Target, a MoaD family protein from candidate division MSBL1: MSVEVRFFANFREILGYKEIDVSVGTVRELLERLSDENKELAEKLFKDKEKLELNKSVNIMVNGRSTEHLDGIDTELGEGDTVAVFPPVAGG

Starting antibody Fv, with VH and VL each numbered sequentially: VH: QVQLVQSGSELKKPGASVRISCKASGYTIEDYAINWVRQAPGQGLEWMGWIFEDLRALTYAQAFTGRFVFSLDTSVNTAYLQINSLEAGDTAVYYCARDLFNPLNYFGYWGQGTLVTVSS VL: QSALTQPPSASGSPGQSVTISCTGTSSDIGYYNYISWYQQHPGSAPKLIIYEDSNRPSGVPDRFSGSKSGNTASLTVSGLQAEDEADYYCSSSDHNFVVVFGGGTKLTVL

Modelled complex:
Amino acid sequence: MSVEVRFFANFREILGYKEIDVSVGTVRELLERLSDENKELAEKLFKDKEKLELNKSVNIMVNGRSTEHLDGIDTELGEGDTVAVFPPVAGG
Amino acid sequence: QVQLVQSGSELKKPGASVRISCKASGYTIEDYAINWVRQAPGQGLEWMGWIFEDLRALTYAQAFTGRFVFSLDTSVNTAYLQINSLEAGDTAVYYCARDLFNPLNYFGYWGQGTLVTVSS
Amino acid sequence: QSALTQPPSASGSPGQSVTISCTGTSSDIGYYNYISWYQQHPGSAPKLIIYEDSNRPSGVPDRFSGSKSGNTASLTVSGLQAEDEADYYCSSSDHNFVVVFGGGTKLTVL
């Protein structure tokens, strides 16, 4: 099953690409895979990596809806889903 | 320098249509959401919705889900608001706005506004 | 769409501090809602002065400060100056990019 993942803002620079196709069943699985593949990305995504606790201003959207309004990181993903990943705003 | 420059004021009759342009410079318009905000004379700000090309999505606020159409022309780096079947209650200044940082809708950049007047 | 409640007016003398409140429900001002404040002088577009509850964009004086507690956001303008006379709007947003504005507060400098 293929999920399209799109990255925005400075995540594009960190990764060197704008989008990938991945095979994952949940947002949690996606985050674990991204965290394992890129340490700088993981540092930007997580307030607490061990608990998979995201920085407050990180936004993950599934088909145009934020996971904050779905099942959070337990949101299920399926064939043809689009996930958008937005970086945190630098804190003041 | 990021700038949003809007088209000039419009005087229209009820039932007509108007298209307001919002030309971006200093960045590529598809990389950020463009929001539209209405302000009727002597009234507060009213969010109308957004269009975000790289997200391949758009949203209209509930009150604006009919006669109002957002679009982009990426070849000229310009956003458009079209208002169909104009009514007297559509008399307002219309702003385009862009997020300061993407993604959190902190409108750091504003067009100068376009006055649309609808009268008989 | 929910409305955010602001006092319609506020006033202070030069050098004083004024605080403008912005109150909503928990769905308008909660943990996942991000508060902005805008200043608008007559005939001009709004200007962002506070984002993400309490941060100032570059170029905004530190006499403008914002906070959020419970379902209330506050803008404080200290060291009041004549140029601070304007309309002030709070705004709440979330990660779906949905935005709600408050009704606005006219600040008069006496």

All structures and outcomes here were computed, and none was checked by experiment.

## Variant 1: VH D54G

VH D54, in CDR-H2, formed a salt bridge with target R12 and a backbone hydrogen bond to target R6. With glycine there, the variant ranked lower than the starting design and could not be placed reliably on the target. Losing the salt bridge probably mattered in this background, so aspartate stayed.

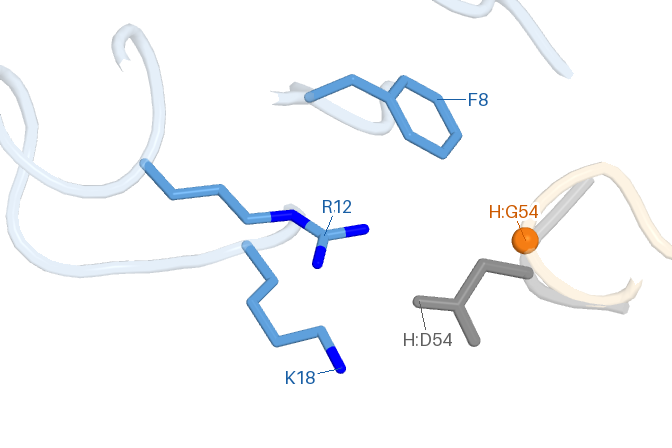
VH D54G laid onto the earlier pose beside target F8, R12 and K18, with the old side chain gray, the new one orange and target residues blue. Each close-up shows one of several predicted models, with close polar atoms joined by dashes; the description keeps to bonds found in a majority of the models.

## Variant 2: VH D99R

VH D99, in CDR-H3, had no consistent contact with the target. Predicted affinity decreased with arginine, and the binding mode became uncertain. The contacts offered no explanation, though a longer, oppositely charged residue may have disturbed the loop. D99 was kept.

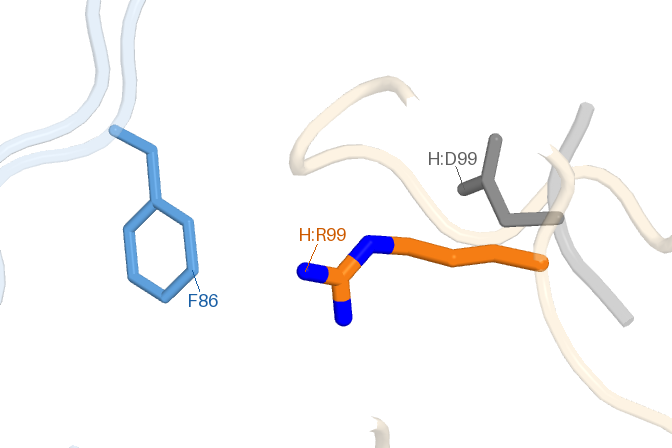
VH D99R with target F86.

## Variant 3: VL D94F

VL D94, in CDR-L3, only grazed target H69. Phenylalanine ranked lower and gave no dependable model of the complex. The loop may have needed a small polar residue here, and the starting design remained the best so far.

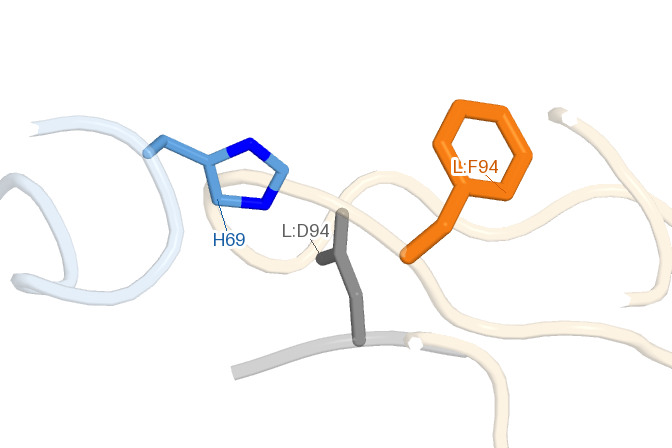
VL D94F laid onto the earlier pose, near target H69.

## Variant 4: VL N96D

VL N96, also in CDR-L3, hydrogen-bonded to the backbone of target S66 and lay against H69. Aspartate increased predicted affinity, making this the best design so far.

D96 kept both contacts, added a hydrogen bond to H69, and rested against target R65 in a salt bridge. A negative charge on a side chain of nearly the same shape probably suited this basic patch.

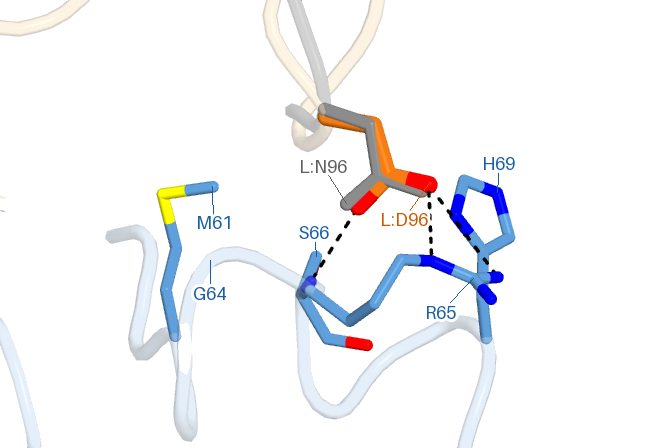
VL N96D among target R65, S66 and H69.

## Variant 5: VH D54G/P103N and VL H95K

In the best design so far, VH D54 bonded through its backbone to target R6, touched F8, and formed salt bridges with R12 and K18. VH P103, in CDR-H3, sat against target F86 and V89. VL H95, in CDR-L3, contacted target N59, with a backbone hydrogen bond to it, and hydrogen-bonded to E68. The variant ranked higher, and all three substitutions were carried forward.

VL K95 kept the N59 contacts, formed a salt bridge with E68 and hydrogen-bonded to the backbone of target K56 and V58. VH G54 retained only the R6 bond, and VH N103 only the V89 contact. Elsewhere, VL D94 settled against target H69 and VL K68 was no longer near the like-charged target K56, while VL Y34 lost its bond to K56 and VL E52 its contact with V89.

Lysine's reach and charge plausibly suited a site of backbone carbonyls and a carboxylate, but its contribution was not isolated. D54G had ranked lower alone, so its cost may have been offset or have depended on the background.

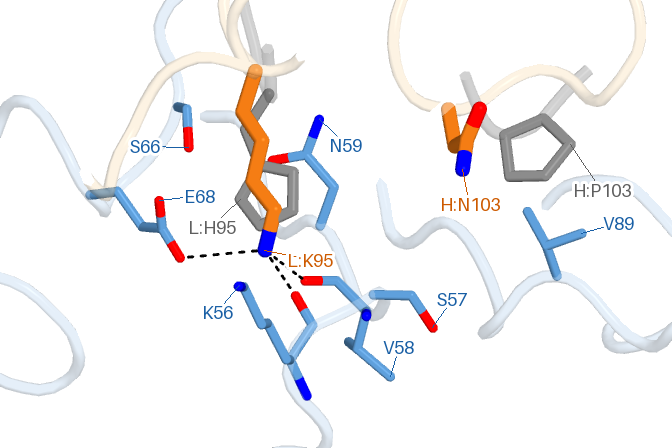
VL H95K and VH P103N with target K56, V58, N59, E68 and V89.

## Variant 6: VH W50L and VL Y31E/K95Q

VH W50, in CDR-H2, brushed target G64, and VL Y31, in CDR-L1, leaned on target K56. VL K95 linked target K56, V58, N59 and E68. Predicted affinity decreased sharply, and none of the substitutions was kept.

Neither VH L50 nor VL E31 made a lasting contact. VL Q95 still touched N59 and E68 and gained a hydrogen bond to target S66, but lost the salt bridge and the bonds to K56 and V58. Removing that charge was a plausible cause, although either aromatic loss could have contributed.

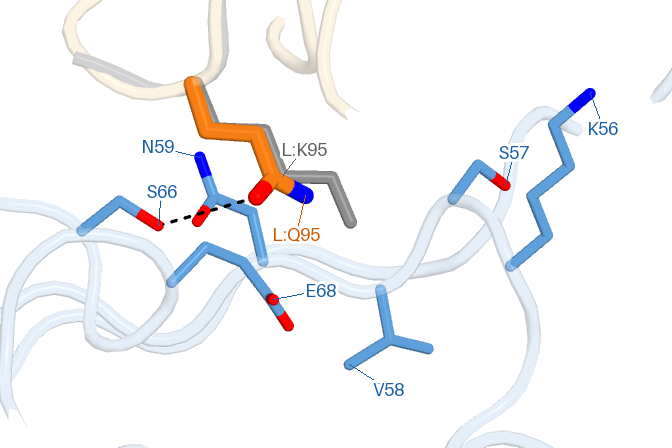
VL K95Q with target K56, V58, N59, S66 and E68.

## Variant 7: VH L55P

VH L55, in CDR-H2, nestled against target F8, M61 and F86, a hydrophobic patch on the strands. Proline ranked far lower, with no trustworthy placement on the target. Its short ring probably covered the patch poorly and constrained the loop backbone. Leucine stayed.

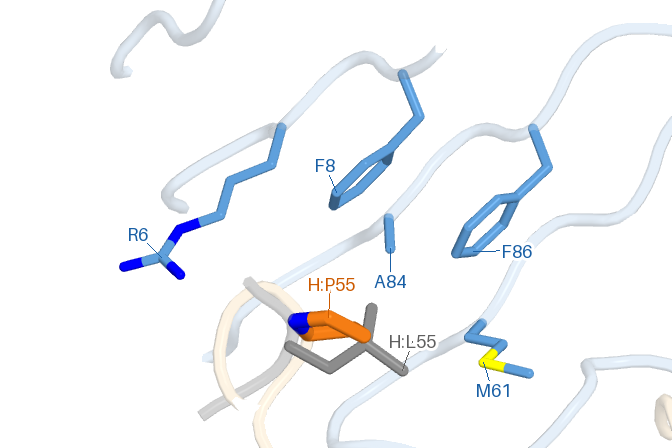
VH L55P near target F8, M61 and F86.

## Variant 8: VH L55M and VL Y32E

VH L55 covered the same patch, while VL Y32, in CDR-L1, lay against target E68. This pair increased predicted affinity and became the best design so far.

VH M55 contacted target M61, A84 and F86, trading F8 for A84. VL E32 only skimmed target H69. Flexible methionine may have fitted the strand surface more closely, but the two substitutions were not tested separately.

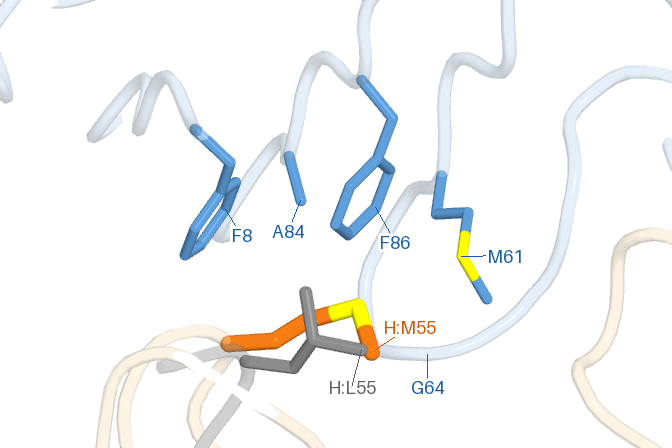
VH L55M with target F8, M61, A84 and F86.

## Variant 9: VH F52Y/M55W

VH F52, in CDR-H2, rested on target F8 and F86, next to VH M55 on M61, A84 and F86. The variant ranked far lower and was dropped. Its position on the target was unresolved. A new hydroxyl and a bulky indole may have crowded the nonpolar patch, and either could have been responsible.

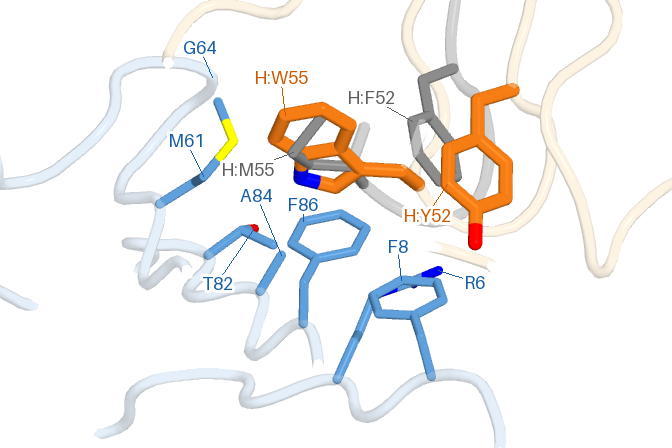
VH F52Y/M55W beside target F8, M61, A84 and F86.

## Variant 10: VL Y51W

VL Y51, a framework residue, made only marginal contact with target G91. With tryptophan, predicted affinity increased, and the substitution joined the best design so far. W51 lay against target V89, which VH F101 and N103 also contacted. The larger ring likely buried more of this hydrophobic loop residue.

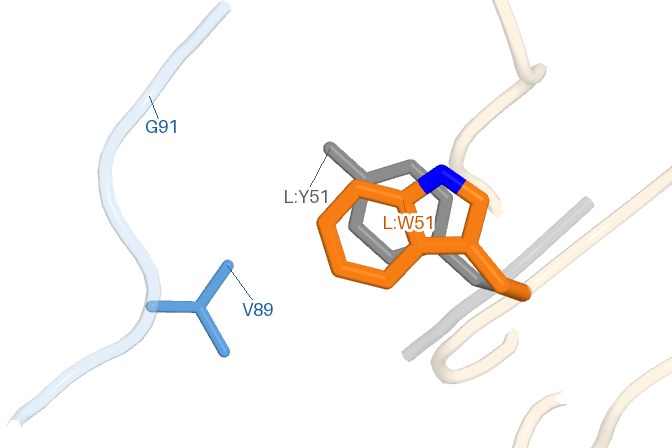
VL Y51W with target V89 and G91.

## Variant 11: VL F97Y

VL F97, in CDR-L3, contacted target M61 and F86. Tyrosine ranked lower, so phenylalanine was retained. Y97 kept M61 but lost F86, and VL Y31 lost its packing against target K56. The hydroxyl probably fitted poorly in these nonpolar surroundings and shifted the ring.

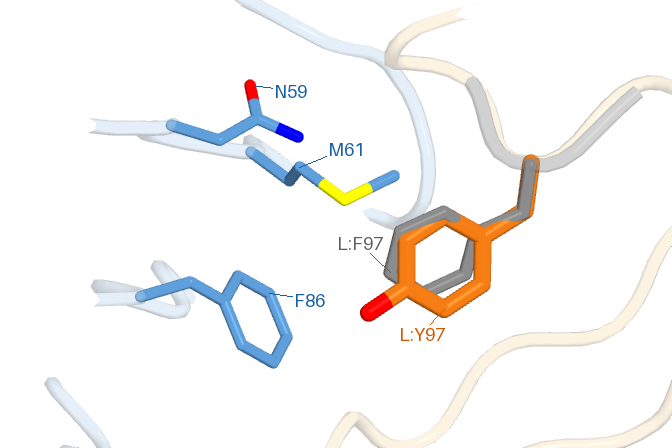
VL F97Y with target N59, M61 and F86.

## Variant 12: VH F52W

The ring of VH F52 met target F8 and F86. Tryptophan brought a large decrease in predicted affinity and was not kept. W52 touched the same two residues, so the contacts alone did not explain the result. The site may have had little room for a larger ring.

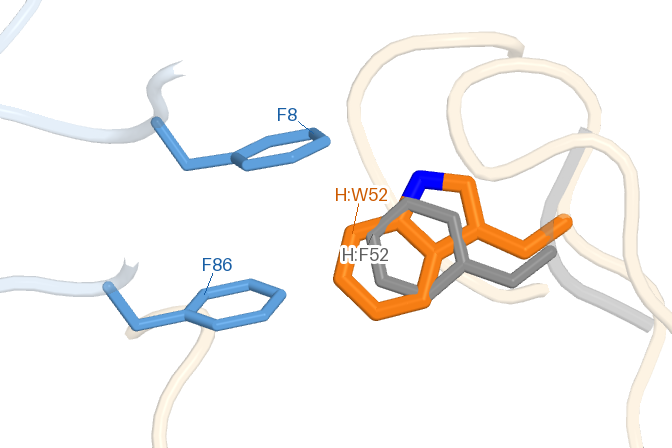
VH F52W with target F8 and F86.

## Variant 13: VL D94V

VL D94 now lay against target H69. Valine ranked far lower, left the binding mode in doubt, and was discarded. Both hydrophobic replacements at this position had fared poorly despite their different sizes, suggesting that aspartate's polarity or its role in shaping the loop mattered.

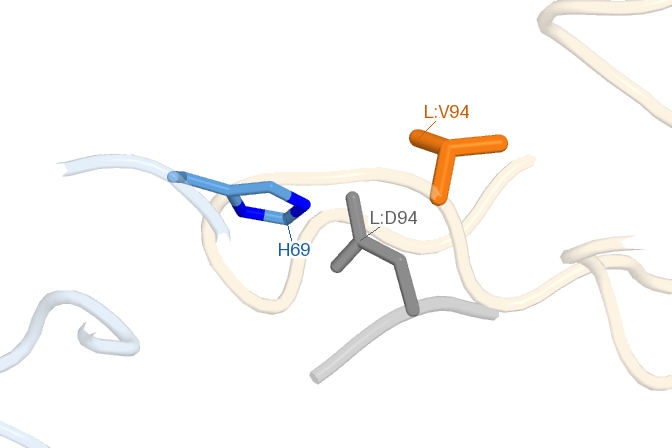
VL D94V laid onto the earlier pose, near target H69.

## Variant 14: VL Y31I

VL Y31 touched target K56 and hydrogen-bonded to it. Isoleucine left the ranking essentially unchanged, and tyrosine stayed. I31 had no persistent target contact, and VL E32 was no longer close to the like-charged target E68. Either the K56 contact was worth little, or relief of that repulsion compensated for its loss.

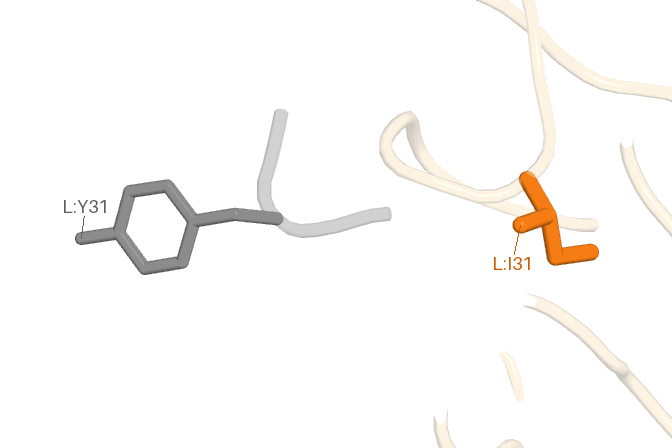
VL Y31I with the old binder laid onto the new pose and no target residue close enough to draw.

## Variant 15: VH F52M/F101I

VH F52 contacted target F8 and F86, and VH F101, in CDR-H3, contacted V89. Predicted affinity decreased, and both phenylalanines were kept. M52 and I101 had the same partners as before, leaving the cause unclear. One or both may have fitted less closely than a flat phenyl ring.

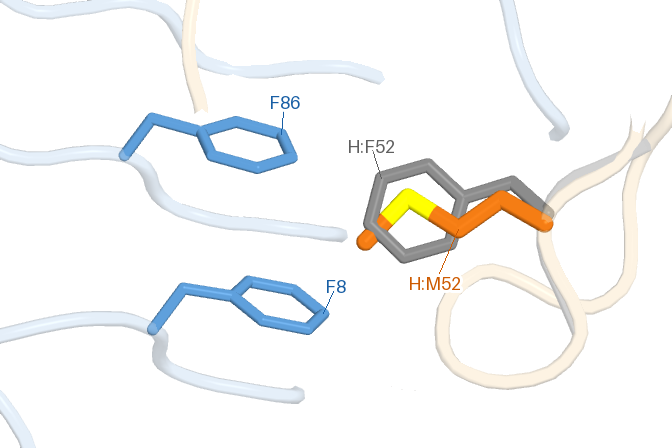
VH F52M with target F8 and F86.

## Variant 16: VH D31A/F101V

VH D31, in CDR-H1, formed a salt bridge with target R12, while VH F101 sat against V89. The pair ranked far lower and was not adopted. A31 only grazed target F8 and R12, and V101 still reached V89. With VH D54 already gone, losing the remaining salt bridge to R12 was a plausible cause, though the smaller residue at 101 may have shared the cost.

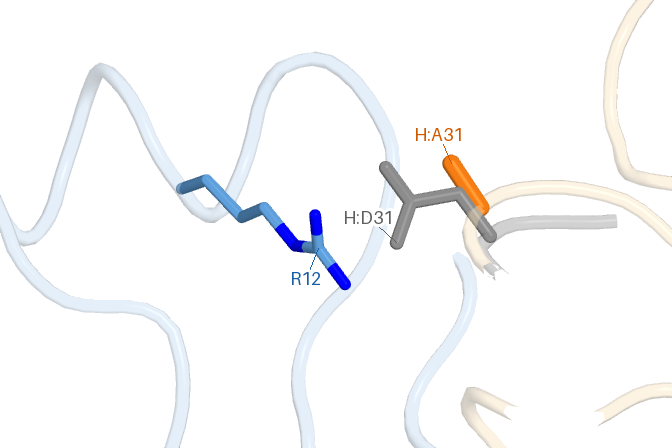
VH D31A with target R12.

## The final design

Variant 10 was the best overall, carrying VH D54G/L55M/P103N and VL Y32E/Y51W/H95K/N96D. It ranked far higher than the start, and its interface was predicted with confidence.

Final sequence: VH: QVQLVQSGSELKKPGASVRISCKASGYTIEDYAINWVRQAPGQGLEWMGWIFEGMRALTYAQAFTGRFVFSLDTSVNTAYLQINSLEAGDTAVYYCARDLFNNLNYFGYWGQGTLVTVSS VL: QSALTQPPSASGSPGQSVTISCTGTSSDIGYENYISWYQQHPGSAPKLIIWEDSNRPSGVPDRFSGSKSGNTASLTVSGLQAEDEADYYCSSSDKDFVVVFGGGTKLTVL

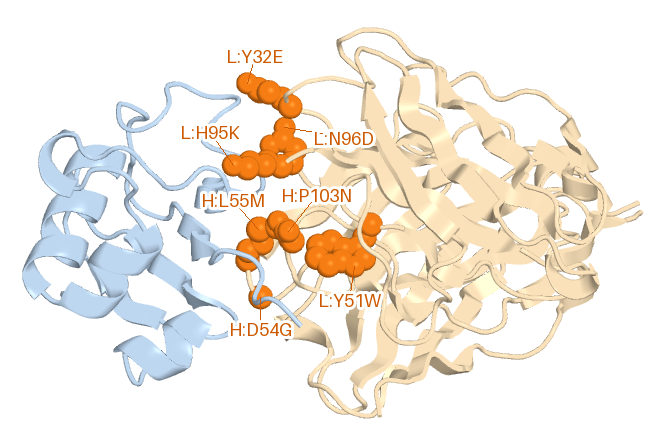
The final complex, with the target pale blue, the binder pale orange and side chains that differ from the start as orange spheres.

## What the predictions favored

The predictions favored closely fitting nonpolar side chains over target F8, M61, A84 and F86: phenylalanine at VH 52 and VL 97, and methionine or leucine at VH 55. Target V89 accommodated more bulk, with tryptophan at VL 51 joining phenylalanine at VH 101.

Around these contacts, the favored designs matched the target's charges. VH D31 paired with R12, VL K95 with E68 and nearby backbone carbonyls, and VL D96 sat against R65 and H69. Of these three, only D96 was tested in isolation. VL Y31, by contrast, was replaceable with isoleucine.

The predictions argued against larger rings, added hydroxyls or proline on the hydrophobic strand patch, hydrophobic residues at VL 94, and arginine at VH 99. The last two showed that even residues with little or no target contact could matter to predicted affinity.